Student: The target is an SSCRP protein from Sordariomycetidae, possibly just one domain of it: MRALILATLLGLAASLPTEPEAAAAPVGYNLTIPADGLPHPTNNGLNINLIDAPDFNIEWCQFQTRQPVTMVWQTTPSGVSNWRISQYAVGPPQPIDSVTCSGTCLQTYGDCYVNGQYVVSCCNGYCAANKCRPWTI

The starting minibinder is: GAVEPGVGRVMIFNFPDFENPEEAREFFRQRDREVEALAARIRREDGPEMAPFDALRLARRRLGEIDPAETARLYREWRAARRAAAQ

The two are predicted to dock like this:
């Protein structure tokens, strides 16, 4: 009589071991977002816990969700740069419904520094020696 | 120069091992240190004319961090090495 009740409770704790790393392979997707100020649907129902914007400042984008959300900039060591914070941790993990980004960029060889001030990022390259340089050289 | 609407890549991740968020954070901290070290080297070689954010972007491209599949592969390798070292 006592054993049946205990076996039922133990059954709740028996989740089968999953295949490690292969079944838990990280998932993610890329979006290429025009910075046109319009919402772009992700069309992806994956629960998300991290967003990374390696090519631009993630603050230029807003990420729409269905549930209330906190997006925390990933802290970097030292106050050397705010550019390290191109990542958001997303809590609670949930799908991202759409992304709205704004901003402009300079064509190659445009002046990305003016009067010692960084003006705007380069469309397809990096800012060096006050000019936008192509990635391919 | 002409100014255009910006276009950028956003990589969006789910780490399937969510119950270990500190392990995932440690991976990204280590990757961030590697990216920062390479960006600093790039800036030393090219001088102060390269914007700090762009040195980081160039370092990330050279390290392959603009592809979610590559990032996932690096995470799996890092995690396996970490677990082997703990044994």
């Amino acid at each position: 009589m006592r054993a049946l009740i205990l076996a039922t409770l133990l059954g709740l704790a028996a989740s089968l071991p999953t295949e490690p790393e292969a079944a838990a392979a990280p998932v993610g997707y890329n979006l290429t977002i025009p910075a046109d100020g319009l919402p772009h649907p992700t069309n992806n129902g994956l629960n998300i816990n991290l967003i990374d914007a390696p090519d631009f400042n993630i603050e230029w984008c807003q990420f729409q969700t269905r549930q209330p959300v906190t997006m925390v900039w990933q802290t970097t060591p030292s106050g050397v740069s705010n550019w390290r914070i191109s990542q958001y941790a997303v809590g609670p993990p949930q799908p991202i419904d759409s992304v709205t980004c704004s901003g402009t960029c300079l064509q190659t060889y445009g002046d990305c520094y003016v009067n010692g001030q960084y003006v705007v990022s380069c469309c397809n390259g990096y800012c060096a020696a006050n000019k936008c340089r192509p990635w391919t050289i | 120069g002409a100014v255009e609407p910006g276009v950028g890549r956003v990589m969006i991740f789910n780490f399937p091992d969510f119950e270990n968020p500190e392990e995932a954070r440690e991976f990204f901290r280590q990757r961030d240190r590697e990216v920062e070290a390479l960006a600093a080297r790039i800036r030393r070689e090219d001088g102060p004319e390269m914007a700090p954010f762009d040195a980081l972007r160039l370092a990330r491209r050279r390290l392959g961090e603009i592809d979610p599949a590559e990032t996932a592969r690096l995470y799996r390798e890092w995690r396996a090495a970490r677990r082997a070292a703990a044994q």

How does it sit?

Tutor: The structures here are modelled, and every verdict on binding is a prediction drawn from them, with nothing measured. The binder's second strand runs between two target segments, making backbone hydrogen bonds to both, while its Val10 and Ile12 meet hydrophobic side chains. Its first helix lies by target Trp83 and Arg84, and its second faces target Asp55, Tyr126 and Trp135. This is our initial working design.

Student: What does M50F+R57L+A72L do to the binder?

Tutor: Met50 touches target Tyr126 and Ala128, and Ala72 touches target Pro26. Arg57 lies against target Trp135 and hydrogen-bonds to the backbone of Asp55 and Gly125. The mutant ranks worse and cannot be placed reliably. Leucine cannot make arginine's side-chain bonds, but any of the three mutations could be responsible.

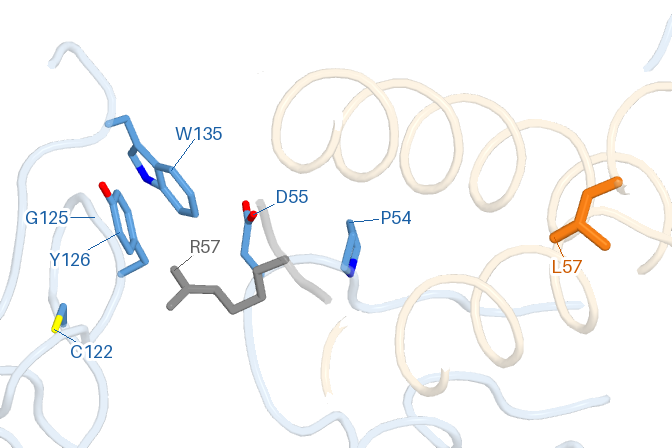
R57L overlaid on the earlier pose, with the old side chain gray, the new one orange, and target residues including Asp55, Gly125 and Trp135 blue. In every panel, a dashed line is a polar contact in that particular model; the discussion ignores those that don't recur across predictions.

Student: What about F13W?

Tutor: Phe13 rests on target Leu50 and pairs with the backbone there and at Asn49. The mutation is predicted to be neutral. Tryptophan keeps those contacts, so the site seems to accept a larger ring, although binder Asp32 loses its salt bridge.

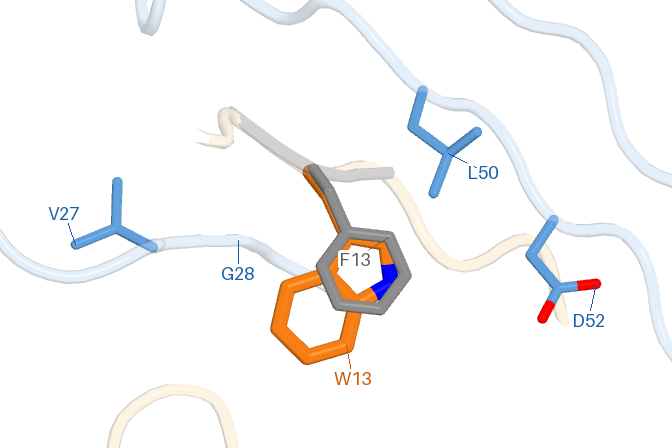
F13W beside target Val27, Leu50 and Asp52.

Student: And R57Y?

Tutor: This replaces only the arginine reaching the backbone of target Asp55 and Gly125. It is expected to reduce affinity, and no dependable pose emerges. A rigid phenol probably cannot reproduce arginine's flexible reach and multiple hydrogen-bond donors.

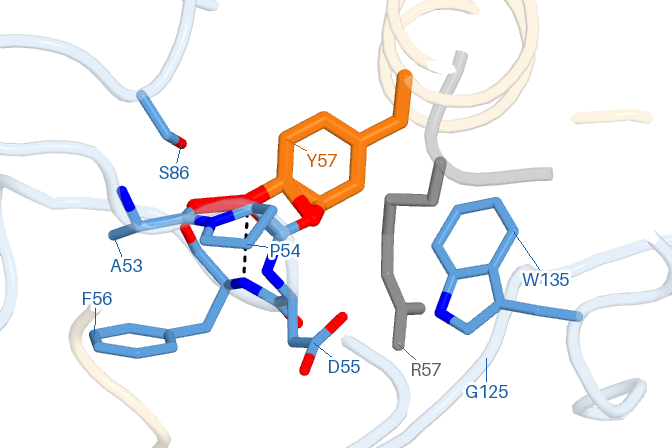
R57Y near target Asp55, Phe56, Gly125 and Trp135.

Student: How does R61M fare?

Tutor: Arg61 forms a salt bridge with target Asp55 and leans on Trp135. The predicted effect is negative. Methionine's contacts are uncertain, but losing a positive charge beside the aspartate is a plausible cause.

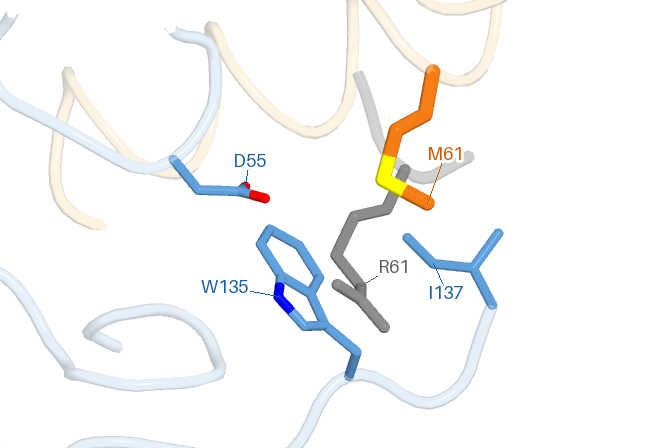
R61M with target Asp55, Trp135 and Ile137.

Student: What happens with V7I+D54L+R61A?

Tutor: Val7 grazes the target around Pro34, Asp54 touches target Tyr126 and hydrogen-bonds to the Cys127 backbone, and Arg61 pairs with target Asp55. The combination is predicted to be deleterious, with its placement unresolved. Removing two polar interactions may explain this, though their shares cannot be separated.

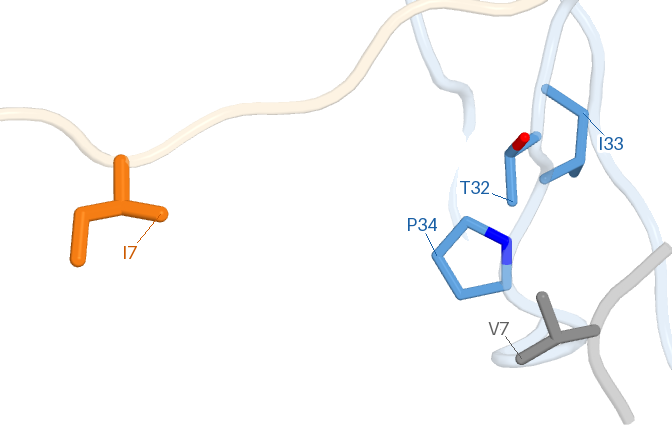
V7I overlaid on the earlier pose, beside target Thr32, Ile33 and Pro34.

Student: And M11H?

Tutor: Met11 contacts target Pro54 and Asp52, pairing with the latter's backbone. The mutant ranks about the same. Histidine keeps the backbone bond and touches target Asn30 and Pro54, suggesting some freedom in this side chain.

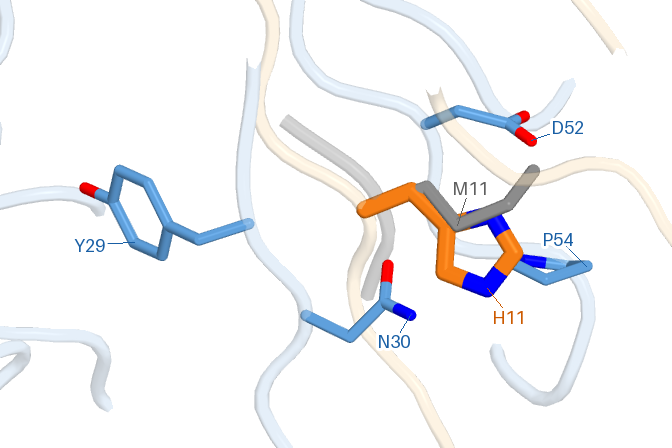
M11H among target Asn30, Asp52 and Pro54.

Student: What does D54V do?

Tutor: Asp54 is the residue bonded to the backbone of target Cys127. Valine is expected to reduce affinity. There is no trustworthy pose to inspect, but its side chain cannot accept a hydrogen bond, which likely matters here.

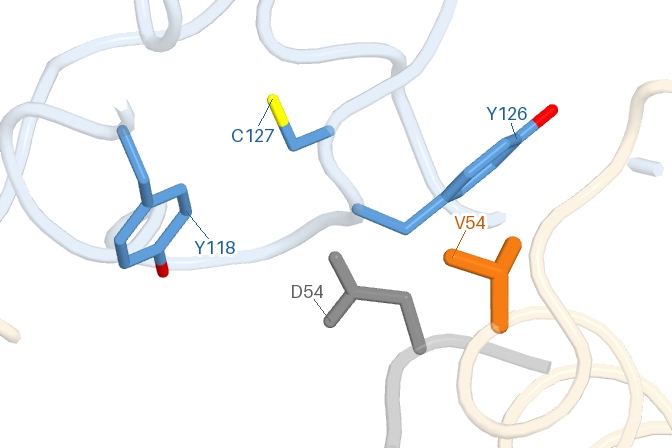
D54V near target Tyr118, Tyr126 and Cys127.

Student: How about L58M?

Tutor: Leu58 sits against target Trp135. The change is predicted to be neutral. Methionine retains that contact and reaches target Tyr126, while binder Pro16 loses some of its own. One hydrophobic side chain apparently substitutes for the other.

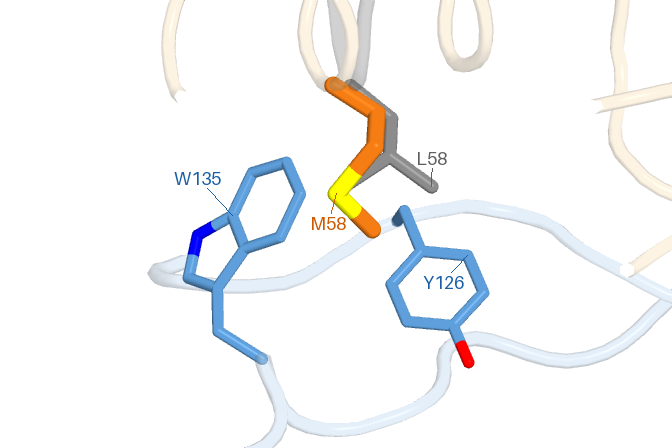
L58M beside target Tyr126 and Trp135.

Student: And A2S?

Tutor: Ala2 touches target Gln107 and shares a backbone hydrogen bond with it. Predicted affinity is essentially unchanged. Serine only brushes that region, so this terminal contact probably contributes little.

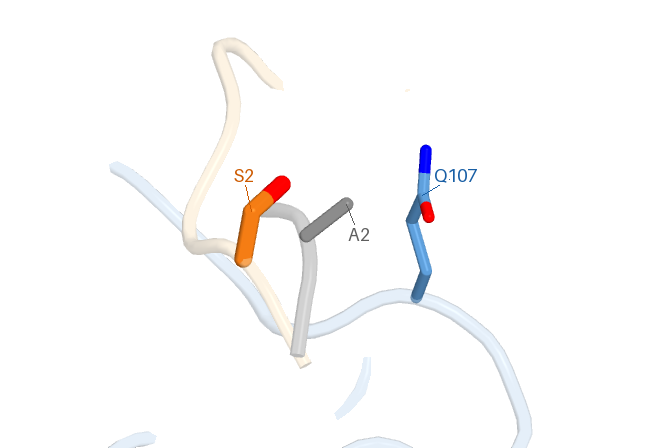
A2S next to target Gln107.

Student: What of E49F+R57E+R83A?

Tutor: Glu49 touches target Ala129, Arg57 bonds to the target backbone at Asp55 and Gly125, and Arg83 skims target Glu21. The mutant ranks worse, without a clear binding arrangement. Glutamate at 57 could be repelled by target Asp55, although that mutation is not isolated.

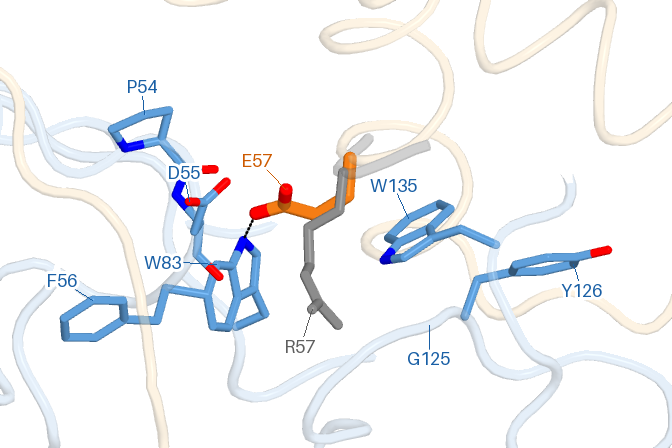
R57E near target Asp55, Trp83, Gly125 and Trp135.

Student: And F15I+E36H+D54R?

Tutor: Phe15 rests on target Pro26, Glu36 forms a salt bridge with target Arg84, and Asp54 bonds to target Cys127. The predicted effect is negative, and the new contacts are unknown. Losing the aspartate fits the D54V result, but the other mutations may contribute.

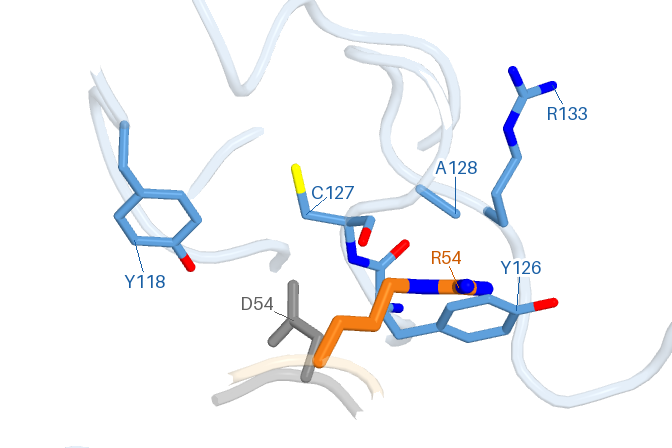
D54R overlaid on the earlier pose, near target Tyr118, Cys127 and Arg133.

Student: What does V10N do?

Tutor: Val10 nestles against target Phe56 and Phe63, its backbone paired with Leu31. Asparagine is predicted to be deleterious. The pose is uncertain, but burying a polar amide among aromatic rings would probably cost hydrogen bonds to water without replacing them.

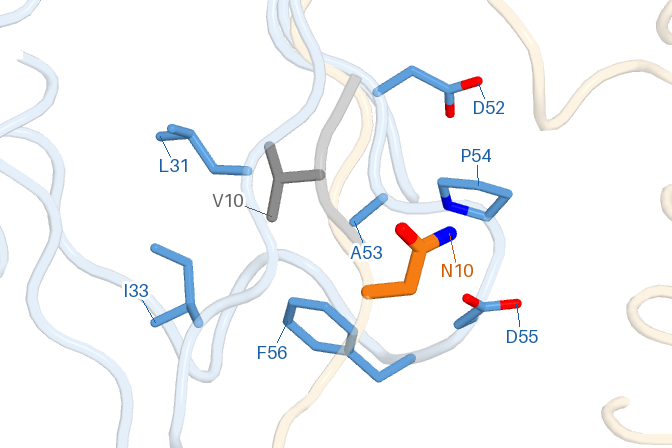
V10N overlaid on the earlier pose, among target Leu31, Ile33 and Phe56.

Student: How about I12K+D32Q+L58T?

Tutor: Ile12 contacts target Tyr29, Leu31, Ile48 and Ile51. Binder Asp32 pairs with target Arg84, and Leu58 touches target Trp135. The set is expected to reduce affinity and yields no reliable complex. A charged lysine in a hydrophobic pocket is a reasonable suspect, though unproven.

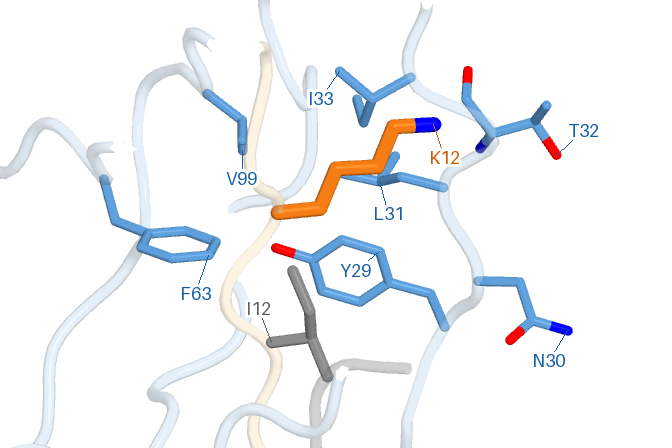
I12K overlaid on the earlier pose, near target Tyr29, Leu31 and Phe63.

Student: And F13H+N14W+P16Y?

Tutor: Phe13 lies on target Leu50, Asn14 hydrogen-bonds to the backbone of target Asn47, and Pro16 covers target Ala24 through Pro26. This mutant ranks worse, and its geometry remains unsettled. Larger rings at 14 and 16 might crowd the strand's end, but no single mutation can be blamed.

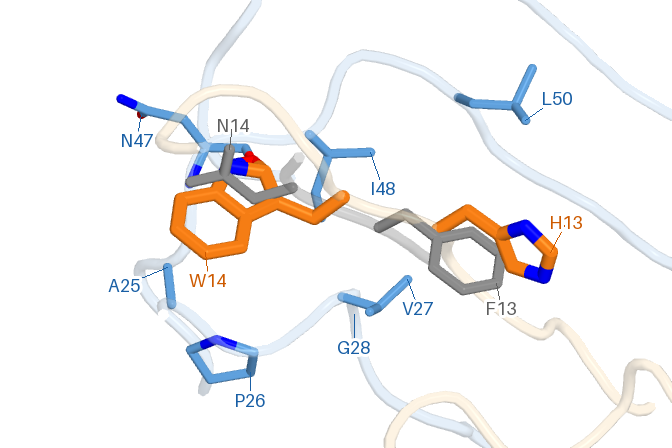
N14W and F13H near target Pro26, Asn47 and Leu50.

Student: What about F15Y?

Tutor: Phe15 touches target Pro26, and its backbone bonds to target Asn49. The mutation is predicted to be neutral. Tyrosine makes only glancing contacts, while binder Glu36 and Arg57 gain hydrogen bonds that may compensate.

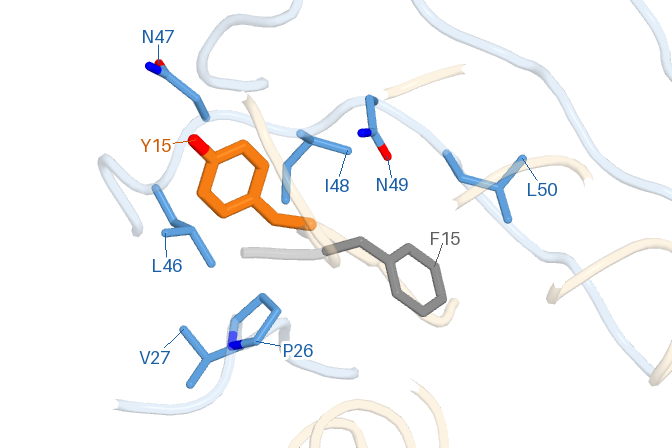
F15Y beside target Pro26, Val27 and Asn49.

Student: And D32A?

Tutor: Asp32 makes the salt bridge to target Arg84. The ranking hardly moves. Alanine touches target Ile85 instead, suggesting that the bridge is dispensable. The working design is still the starting sequence.

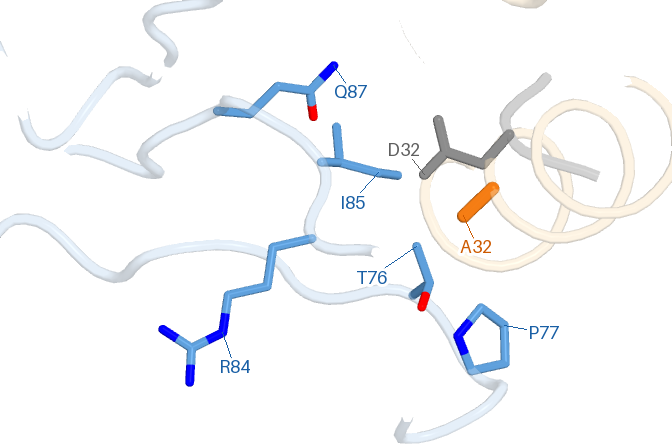
D32A near target Arg84, Ile85 and Gln87.

Student: What does I12L do?

Tutor: Ile12 occupies the pocket lined by target Tyr29, Leu31, Ile48 and Ile51. Leucine is expected to enhance affinity greatly, and this mutant becomes the working design. It trades target Leu31 for Ile96 and keeps the other contacts, including the backbone bond to Tyr29. Elsewhere, binder Pro5 gains target Asp36, and binder Leu58 gains target Ile137. Moving the side-chain branch one carbon outward probably fits the pocket better while staying hydrophobic.

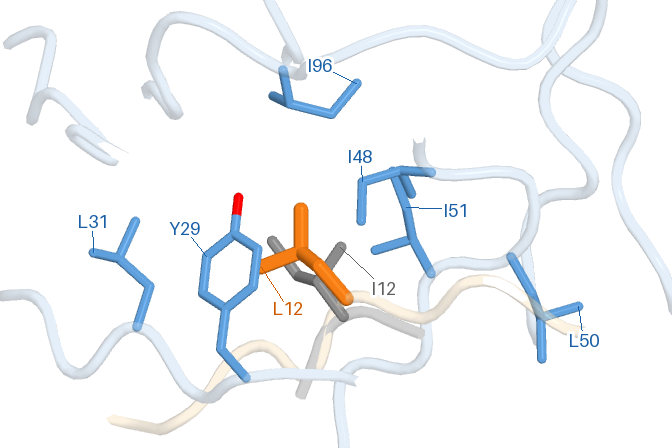
I12L among target Tyr29, Leu31, Ile48, Ile51 and Ile96.

Student: What about adding E4L+M11L+V35I?

Tutor: Glu4 touches target Cys123 and pairs with the Cys105 backbone, Met11 contacts target Asp52 and Pro54, and Val35 now touches target Trp83. The combination is predicted to be beneficial, and all three join the working design. Leu4 keeps the same partners, Leu11 lies against target Asn30 and Pro54, and Ile35 has no consistent contact. Binder Arg9 takes over from Arg61 in bridging to target Asp55, and binder Pro21 meets target Val72 and Ala89. The gain may reflect a broader resettling, and no one mutation can be credited.

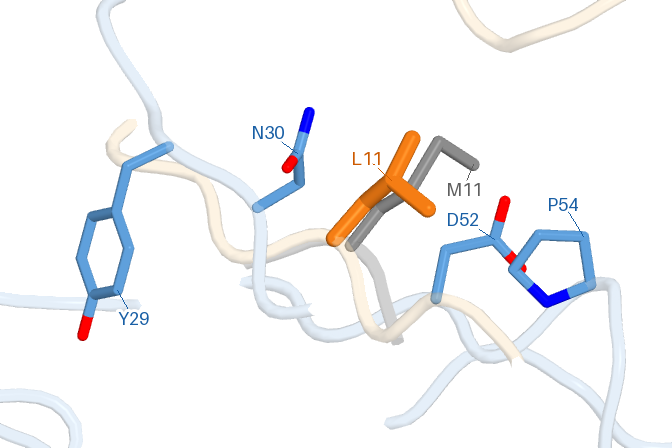
M11L beside target Asn30, Asp52 and Pro54.

Student: And F18M+D32N+E49G?

Tutor: In this working design, Phe18 rests on target Asn49 and Leu50, Asp32 just reaches target Gln87, and Glu49 touches target Ala128. The mutant ranks worse and is not kept. Asn32 hydrogen-bonds to target Thr75 and Gln87, but Met18 and Gly49 make little contact. The lost packing may outweigh the new bonds.

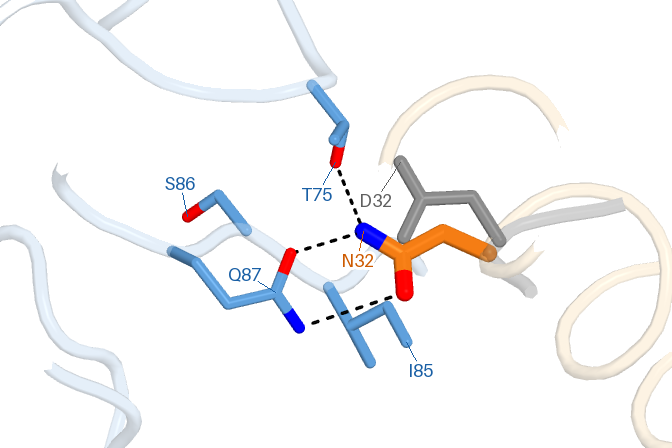
D32N near target Thr75, Ile85 and Gln87.

Student: Which design is best overall?

Tutor: The one carrying E4L+M11L+I12L+V35I, which ranks far better than the start and has a confidently predicted interface: GAVLPGVGRVLLFNFPDFENPEEAREFFRQRDREIEALAARIRREDGPEMAPFDALRLARRRLGEIDPAETARLYREWRAARRAAAQ

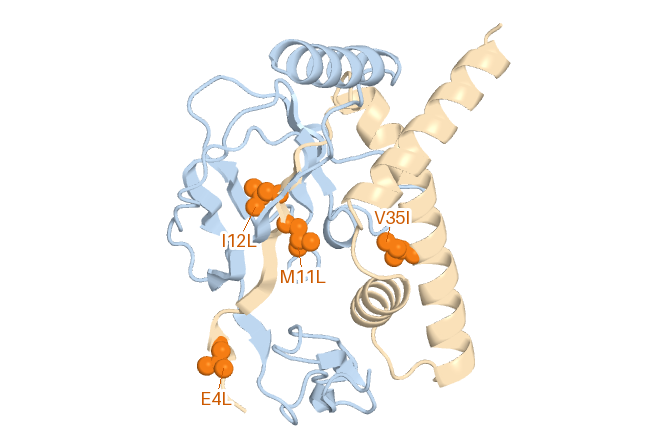
The final complex, with the target pale blue, the binder pale orange and the side chains changed from the start as orange spheres.

Student: So what does this target want from a binder?

Tutor: The predictions favor a strand paired with the target's backbone on both sides and anchored by hydrophobic side chains: valine at binder position 10 against target Phe56, and especially leucine at 12 among target Tyr29, Ile48 and Ile96. Leucines at 4 and 11 and isoleucine at 35 are supported only as a group.

On the second helix, they favor Asp54 and Arg57, whose side chains bond to the target backbone at Cys127 and Gly125 respectively. Leucine or methionine at binder position 58 suits target Trp135. A positive partner for target Asp55 also seems useful, whether binder Arg61 or Arg9.

Binder positions 2, 11, 13, 15 and 32 each tolerate the single substitution tried. The predictions argue against polar residues at the strand's hydrophobic anchors, against replacing Asp54 or Arg57 and, more tentatively, against crowding the strand's end or giving up the packing at 18 and 49.